Target, a bacterial acyltransferase: MCWQPITSKGDIVIEDDVWLGVGAIVLDGVTIGRGAVIGAGAVVTESIPAYAIAVGAPARVVGHRRQQIER

Starting nanobody, numbered sequentially along the chain: QVQLVESGGGSVQAGGSLRLSCAASGSTSGIVAMAWFRQAPGKGREGVAVILSDGSYKDAVKGRFTISQDNAKNTLYLQMNSLKPEDTAMYYCAAEVLRRDGDDDQYFTLGQYWGQGTQVTVSS

A model of the two together, with the target as the first chain:
């Protein structure tokens, strides 16, 4: 269920394997790191580290996923 | 484990209103968001509205639908106004749940739970 917002001015960076929940909004100037999970309805106002789980409006990091290597 | 049961669906004439309910039970303390989705025949499931545990919300149907929840945050509602035939779909309640992944308090998963759905049919 990967959903990307409509980019506004080219300042949004979403790295590989990012999961965006339904209704998530990402503001200009934000980088969402590899493997991050953004919860439904979250409003991302600051960059999110790789593999972080961020929820809420404004989004807060509430934890991290374990990095799983699949073959 | 979270259980979700939808109710309030049915048939209504275009222009009418319906109010859907979703009762949440089980291990509900980890819920960080709840949402309504819908799936029309031959189409994929799409998001309709989302509410966060702090009560802030977003709707996706041009101001006609309003998501809300009760004070205990264990019943989710969708008020559907000015219904159109294109709103005909199976409506699903969903919850996003944050759970610990193992013994370490910094590793988590964010999972989704779904109800069985309630049918809404809008006739012209």
């Amino acid at each position: 269920m990967c959903w990307q917002p409509i980019t506004s001015k080219g300042d949004i960076v979403i790295e590989d394997d990012v999961w965006l929940g339904v209704g998530a909004i990402v503001l200009d100037g934000v980088t969402i790191g590899r493997g991050a999970v953004i919860g439904a309805g979250a409003v991302v106002t600051e960059s999110i580290p790789a593999y972080a789980i961020a929820v809420g409006a404004p989004a807060r990091v509430v934890g991290h996923r374990r990095q799983q290597i699949e073959r | 484990q979270v259980q979700l049961v939808e109710s309030g669906g049915g048939s209504v004439q275009a222009g009418g209103s319906l109010r859907l309910s979703c009762a949440a039970s089980g291990s509900t303390s980890g819920i960080v968001a709840m949402a309504w989705f819908r799936q029309a025949p031959g189409k994929g499931r799409e998001g309709v509205a989302v509410i966060l545990s702090d009560g802030s919300y977003k709707d996706a149907v041009k101001g006609r639908f309003t998501i809300s929840q009760d004070n205990a945050k264990n019943t989710l509602y969708l008020q559907m106004n000015s219904l159109k035939p294109e709103d005909t779909a199976m409506y699903y309640c969903a919850a996003e749940v944050l759970r610990r992944d193992g013994d370490d308090d910094q590793y988590f998963t964010l999972g989704q739970y779904w109800g069985q759905g309630t049918q809404v049919t809008v006739s012209s």

The site combined a glycine- and alanine-rich surface (target G39, A40, G41, G56, A57), a hydrophobic patch (target V37, I53, V55, V62) and the segment from target H64 to R66. The nanobody's CDR2 lay against the small residues, while CDR3 reached all three regions. All structures and binding effects described here were computed, not measured.

Each round mutated the template, the best design so far, and was judged against it. Residues belong to the nanobody unless marked as the target's.

## Round 1

G30->N, K58->R and T109->E were together predicted to be advantageous, and became the template. In CDR3, T109 had only grazed target I53, whereas E109 formed a salt bridge with target R65, a plausible source of the gain. The pose shifted, and CDR2 position 58 traded contacts with target G23 and I25 for packing on target V43 and A57. Position 30 had no steady contact either way.

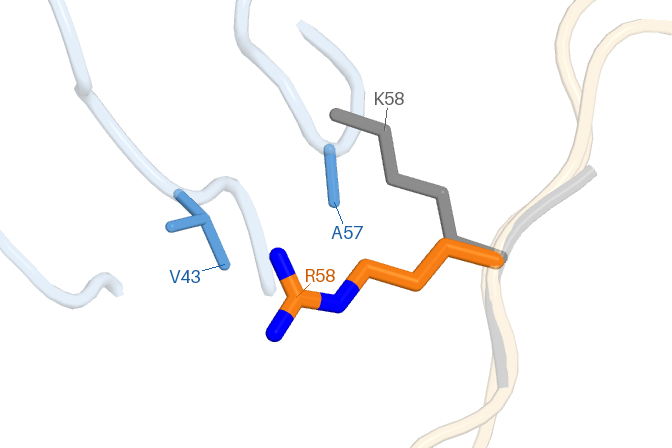
K58->R near target V43 and A57, with the old side chain gray, the new one orange and target residues blue. These views use one predicted model apiece and draw its polar contacts as dashes; a bond that most other predictions lack is treated as absent in the text.

## Round 2

R58->K, L98->I and F108->V were predicted to be damaging. L98 had packed against target I53 and V62, but isoleucine, which branches closer to the backbone, only brushed target V62. K58 lay against target A57 and P58, and V108 kept the backbone hydrogen bond to target H64. Poorer hydrophobic packing may have contributed.

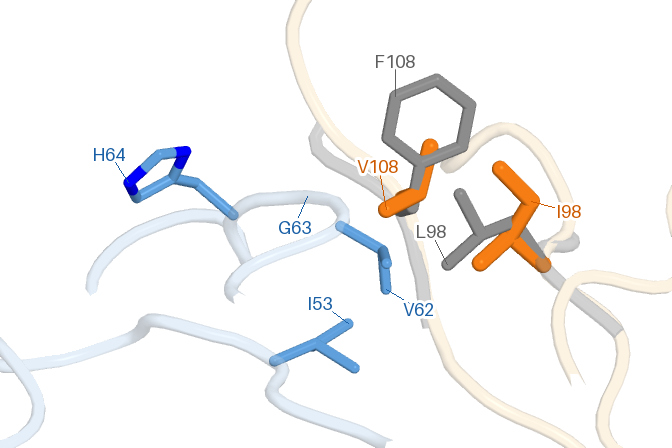
F108->V and L98->I with target I53, V62, G63 and H64.

## Round 3

The prediction for E96->R, Y107->L and F108->I was severely damaging, with no reliable pose. E96 had lain against target G39 and A40, hydrogen-bonding to the latter's backbone, where a long cation may fit poorly. The aromatic ring of Y107, which had packed on target R65 and R66, was also removed.

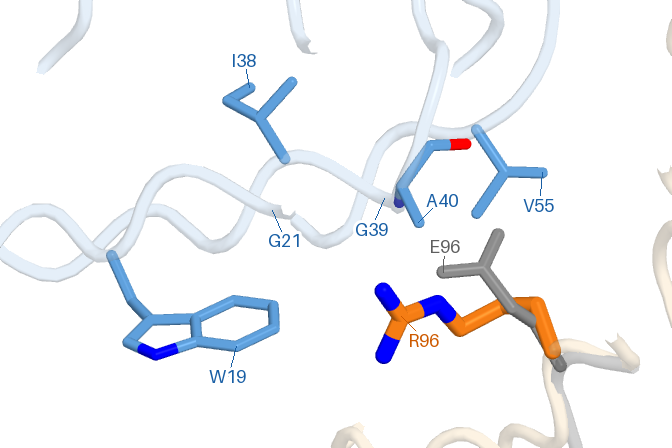
E96->R laid onto the template pose, near target G39 and A40.

## Round 4

V32->W, E96->M, D101->Y and D104->Y were predicted to be highly damaging, leaving the placement uncertain. Tryptophan added bulk where V32 in CDR1 had met target V55 and V62. Methionine could not reproduce E96's polar interaction, nor tyrosine D101's salt bridge to target R66. D104 had been peripheral.

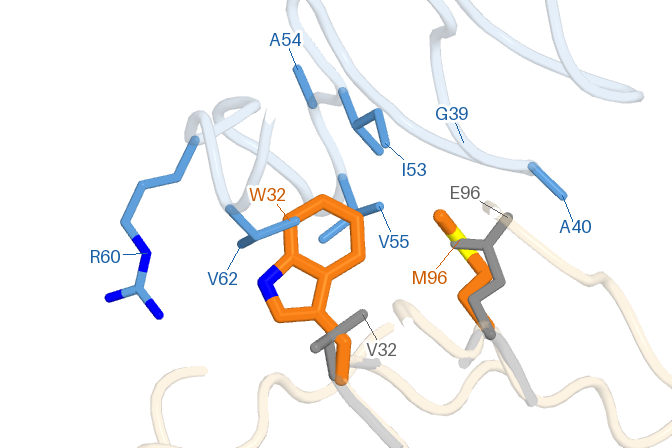
V32->W and E96->M on the template pose, near target A40, V55 and V62.

## Round 5

Severe damage was also predicted for D54->A, G102->Q and F108->Y, which yielded no trustworthy complex. Alanine removed the charge that had paired D54 with target R60. G102 had scarcely met target R66, but replacing a glycine can restrict a loop. F108 had bonded through its backbone, so tyrosine's role was unclear.

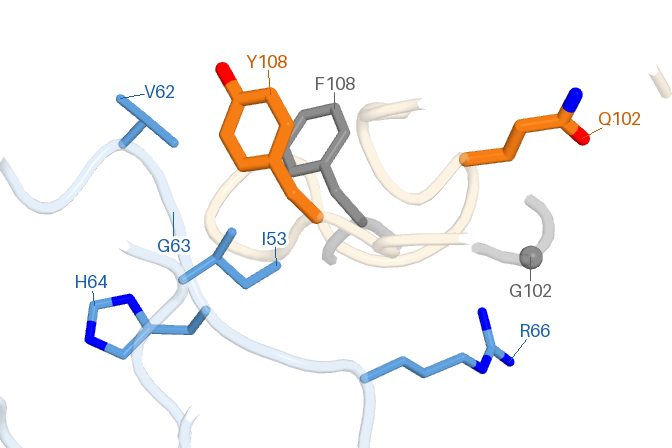
F108->Y and G102->Q with target V62, H64 and R66.

## Round 6

V32->N, V50->D, D104->N and Y107->F were predicted to be strongly damaging, and no dependable pose emerged. The valines had packed on target V55 and V62 (V32) and target G56 and A57 (V50). Burying polar groups there would probably cost more than the conservative CDR3 mutations did.

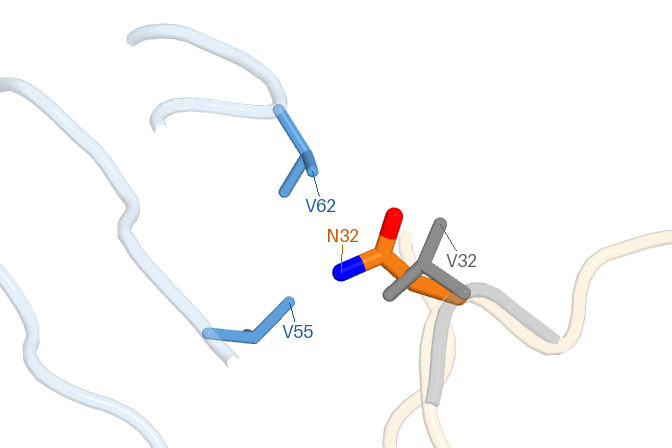
V32->N on the template pose, beside target V55 and V62.

## Round 7

Combining L52->T, L98->S, D101->E and Y107->E was predicted to be very damaging; the nanobody could not be placed with confidence. Smaller polar residues replaced the leucines that had covered target V55, G56 and R60 (L52) and target I53 and V62 (L98). Both glutamates could in principle pair with arginine, but did not rescue the combination.

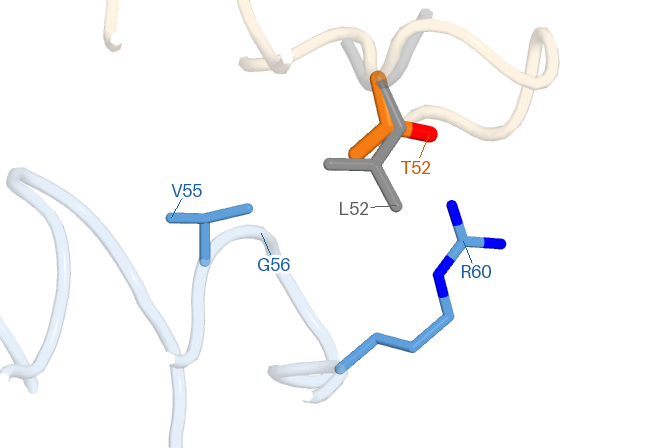
L52->T on the template pose, near target V55, G56 and R60.

## Round 8

S53->T, R99->V and G111->V were predicted to be advantageous and were carried forward. None of these positions touched the target steadily, before or after. Elsewhere, V50 gained packing on target A40 and G41, and L52 on target G41, while a few contacts, including A33 with target V55, lapsed. Any benefit was presumably indirect, perhaps through loop shape.

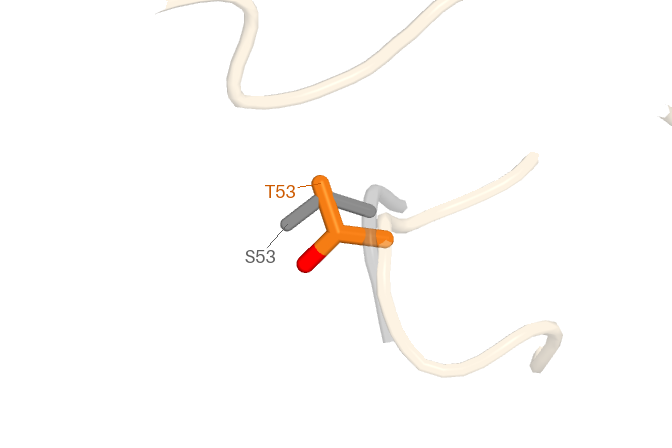
S53->T, with no target residue close enough to be drawn.

## Round 9

For E96->G, D101->R and G102->S, the predicted effect was severely damaging, without a credible pose. Glycine removed the side chain that had met target G39 and A40. Arginine put a positive charge where D101 had paired with target R66, probably turning attraction into repulsion.

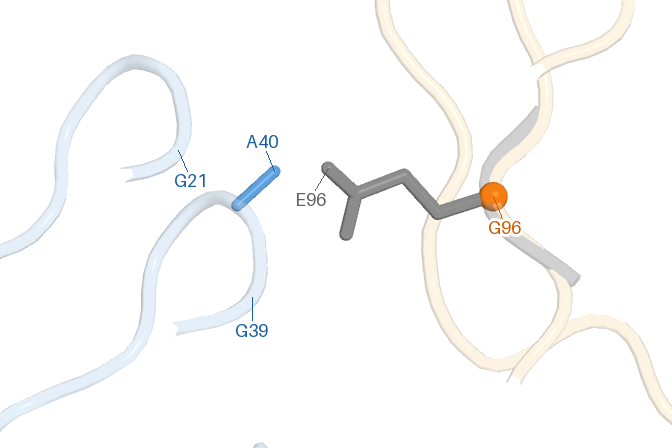
E96->G on the template pose, near target G21, G39 and A40.

## Round 10

S56->N, E96->R, D101->N and L110->A were predicted to be highly damaging, again leaving the pose unresolved. S56 had been marginal, but the other positions held the interface. Arginine returned to position 96, asparagine neutralized the partner of target R66, and alanine shortened the leucine that had covered target V37 and I53.

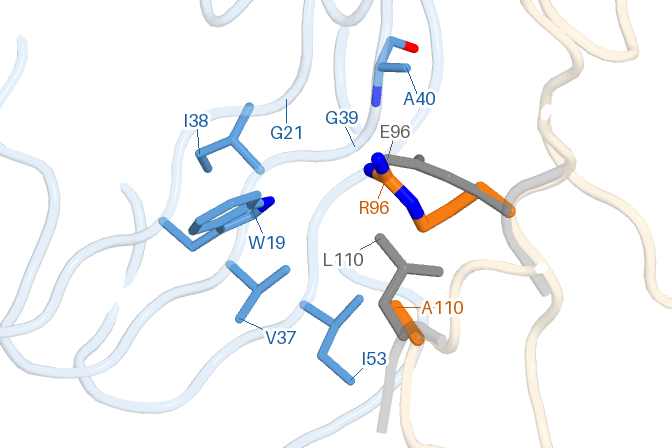
E96->R and L110->A on the template pose, near target V37, A40 and I53.

## Round 11

The set S56->T, E96->Q, R100->P and Q106->K was predicted to be advantageous and became the template. Q96 kept glutamate's packing on target G39 and A40 and its hydrogen bond to the target A40 backbone, so that contact needed no charge. A neutral amide may be cheaper to bury, although its effect was not isolated. The other mutated positions made little or no contact, while V50 and framework A60 newly reached target W3.

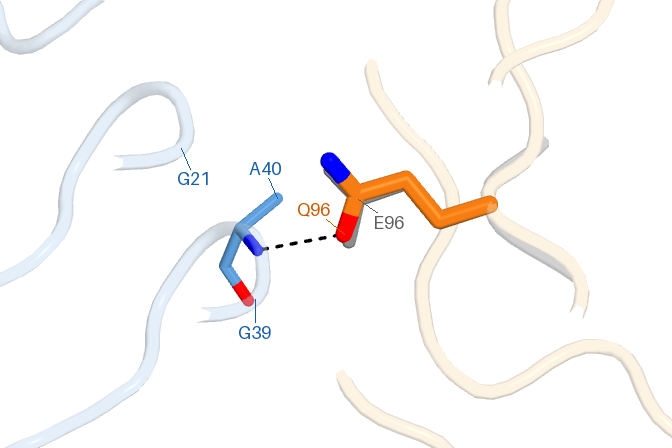
E96->Q with target G21, G39 and A40.

## Round 12

R58->L, K106->D, F108->Y and Q112->M were predicted to be strongly damaging. In this template, R58 hydrogen-bonded to the backbone of target G23 and G41 and packed on target I25. Leucine, lacking side-chain donors, merely skimmed those glycines, and the contacts with target W3 disappeared. D106 remained peripheral, M112 made no steady contact, and Y108 kept its backbone bond.

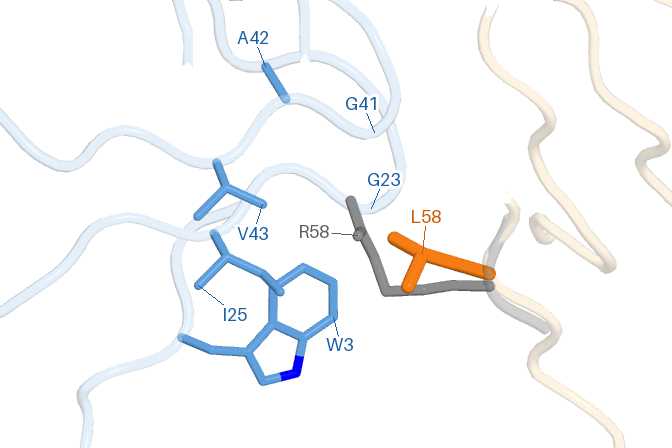
R58->L with target W3, G23, I25 and G41.

## Round 13

Damage was predicted for G102->L, Y107->I and F108->Y. I107 still packed on target R65 and R66, and Y108 still bonded to target H64. However, D101 lost its backbone hydrogen bond to target R66, E109 its packing on target R65, and V50 its contact with target W3. The mutations may have unsettled their CDR3 neighbors.

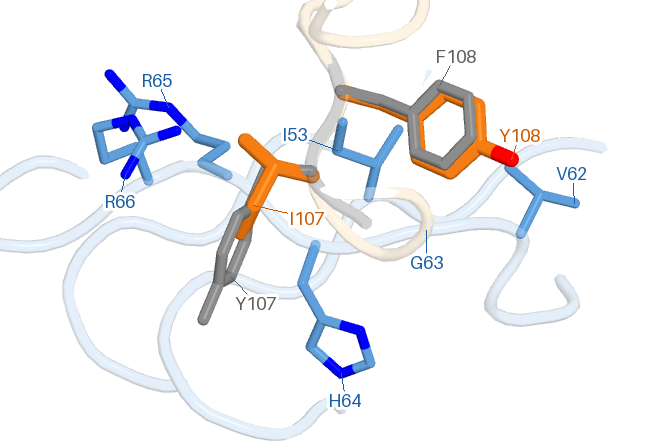
F108->Y and Y107->I with target H64, R65 and R66.

## Round 14

The reversions T53->S, T56->S and Q96->E were predicted to be damaging. E96 made the same contacts as glutamine, and neither serine engaged the target, so local contacts did not explain the decline. Elsewhere, packing on target W3 was lost, as was that of E109 on target R65.

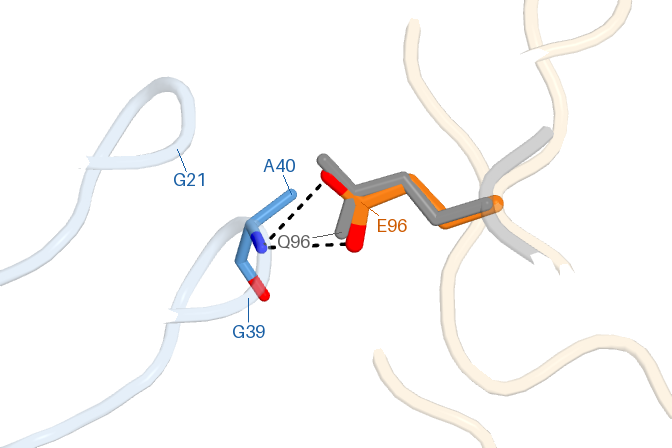
Q96->E with target G21, G39 and A40.

## Round 15

R58->K, Q96->E, F108->H and E109->T were likewise predicted to be damaging. K58 lost arginine's hydrogen bonds and only grazed target A57, while T109 gave up the salt bridge to target R65. Positions 96 and 108 kept their hydrogen bonds, but the pose shifted and V50 left target W3, A40 and G41.

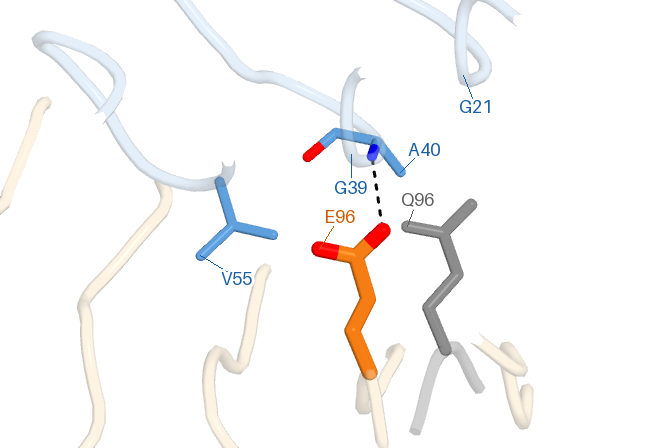
Q96->E with target G39, A40 and V55.

## Round 16

V50->N, R58->S, F108->Y and L110->I were predicted to be severely damaging. N50 found a hydrogen bond to the target G41 backbone but no longer packed on target W3 or A40. S58, probably too short, made no steady contact, and the pose shifted. Y108 and I110 preserved their predecessors' contacts, which suggested that the CDR2 mutations mattered more.

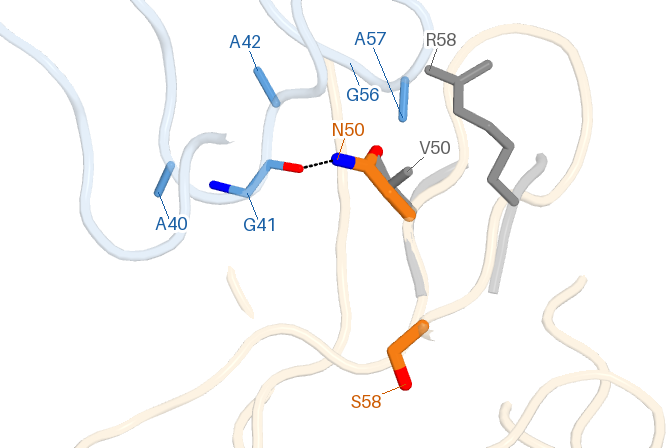
V50->N and R58->S near target A40, G41, G56 and A57.

## What the predictions favored

The best design was the template from round 11, carrying the mutations of rounds 1, 8 and 11. It was predicted to be far better than the start, with moderate confidence in its interface.

Final nanobody: QVQLVESGGGSVQAGGSLRLSCAASGSTSNIVAMAWFRQAPGKGREGVAVILTDGTYRDAVKGRFTISQDNAKNTLYLQMNSLKPEDTAMYYCAAQVLVPDGDDDKYFELVQYWGQGTQVTVSS

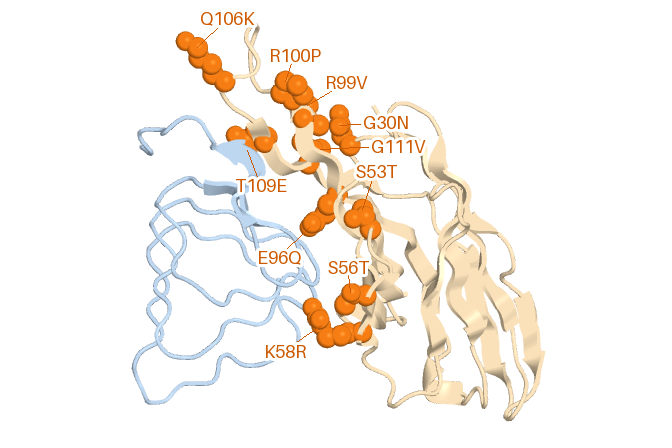
The final complex, with the target pale blue, the nanobody pale orange and side chains differing from the start as orange spheres.

Because mutations always came in groups, preferences at single positions remained inferences. Where the target's small residues left its backbone accessible, the predictions favored hydrogen-bonding side chains: R58 for target G23 and G41, and Q96 for target A40. They favored aliphatic packing from V32 on target V55, V50 on target W3, L52 on target G56 and A57, L98 on target I53 and V62, and L110 on target V37 and I53. Target R66 and R65 were best met by acidic D101 and E109, with Y107 lying against both. F108 bonded to target H64 through its backbone, yet no variant replacing it improved on its template.

The predictions disfavored combinations that made the aliphatic positions polar or smaller, replaced R58, removed the acids at 54, 101 or 109, or put arginine, methionine or glycine at position 96.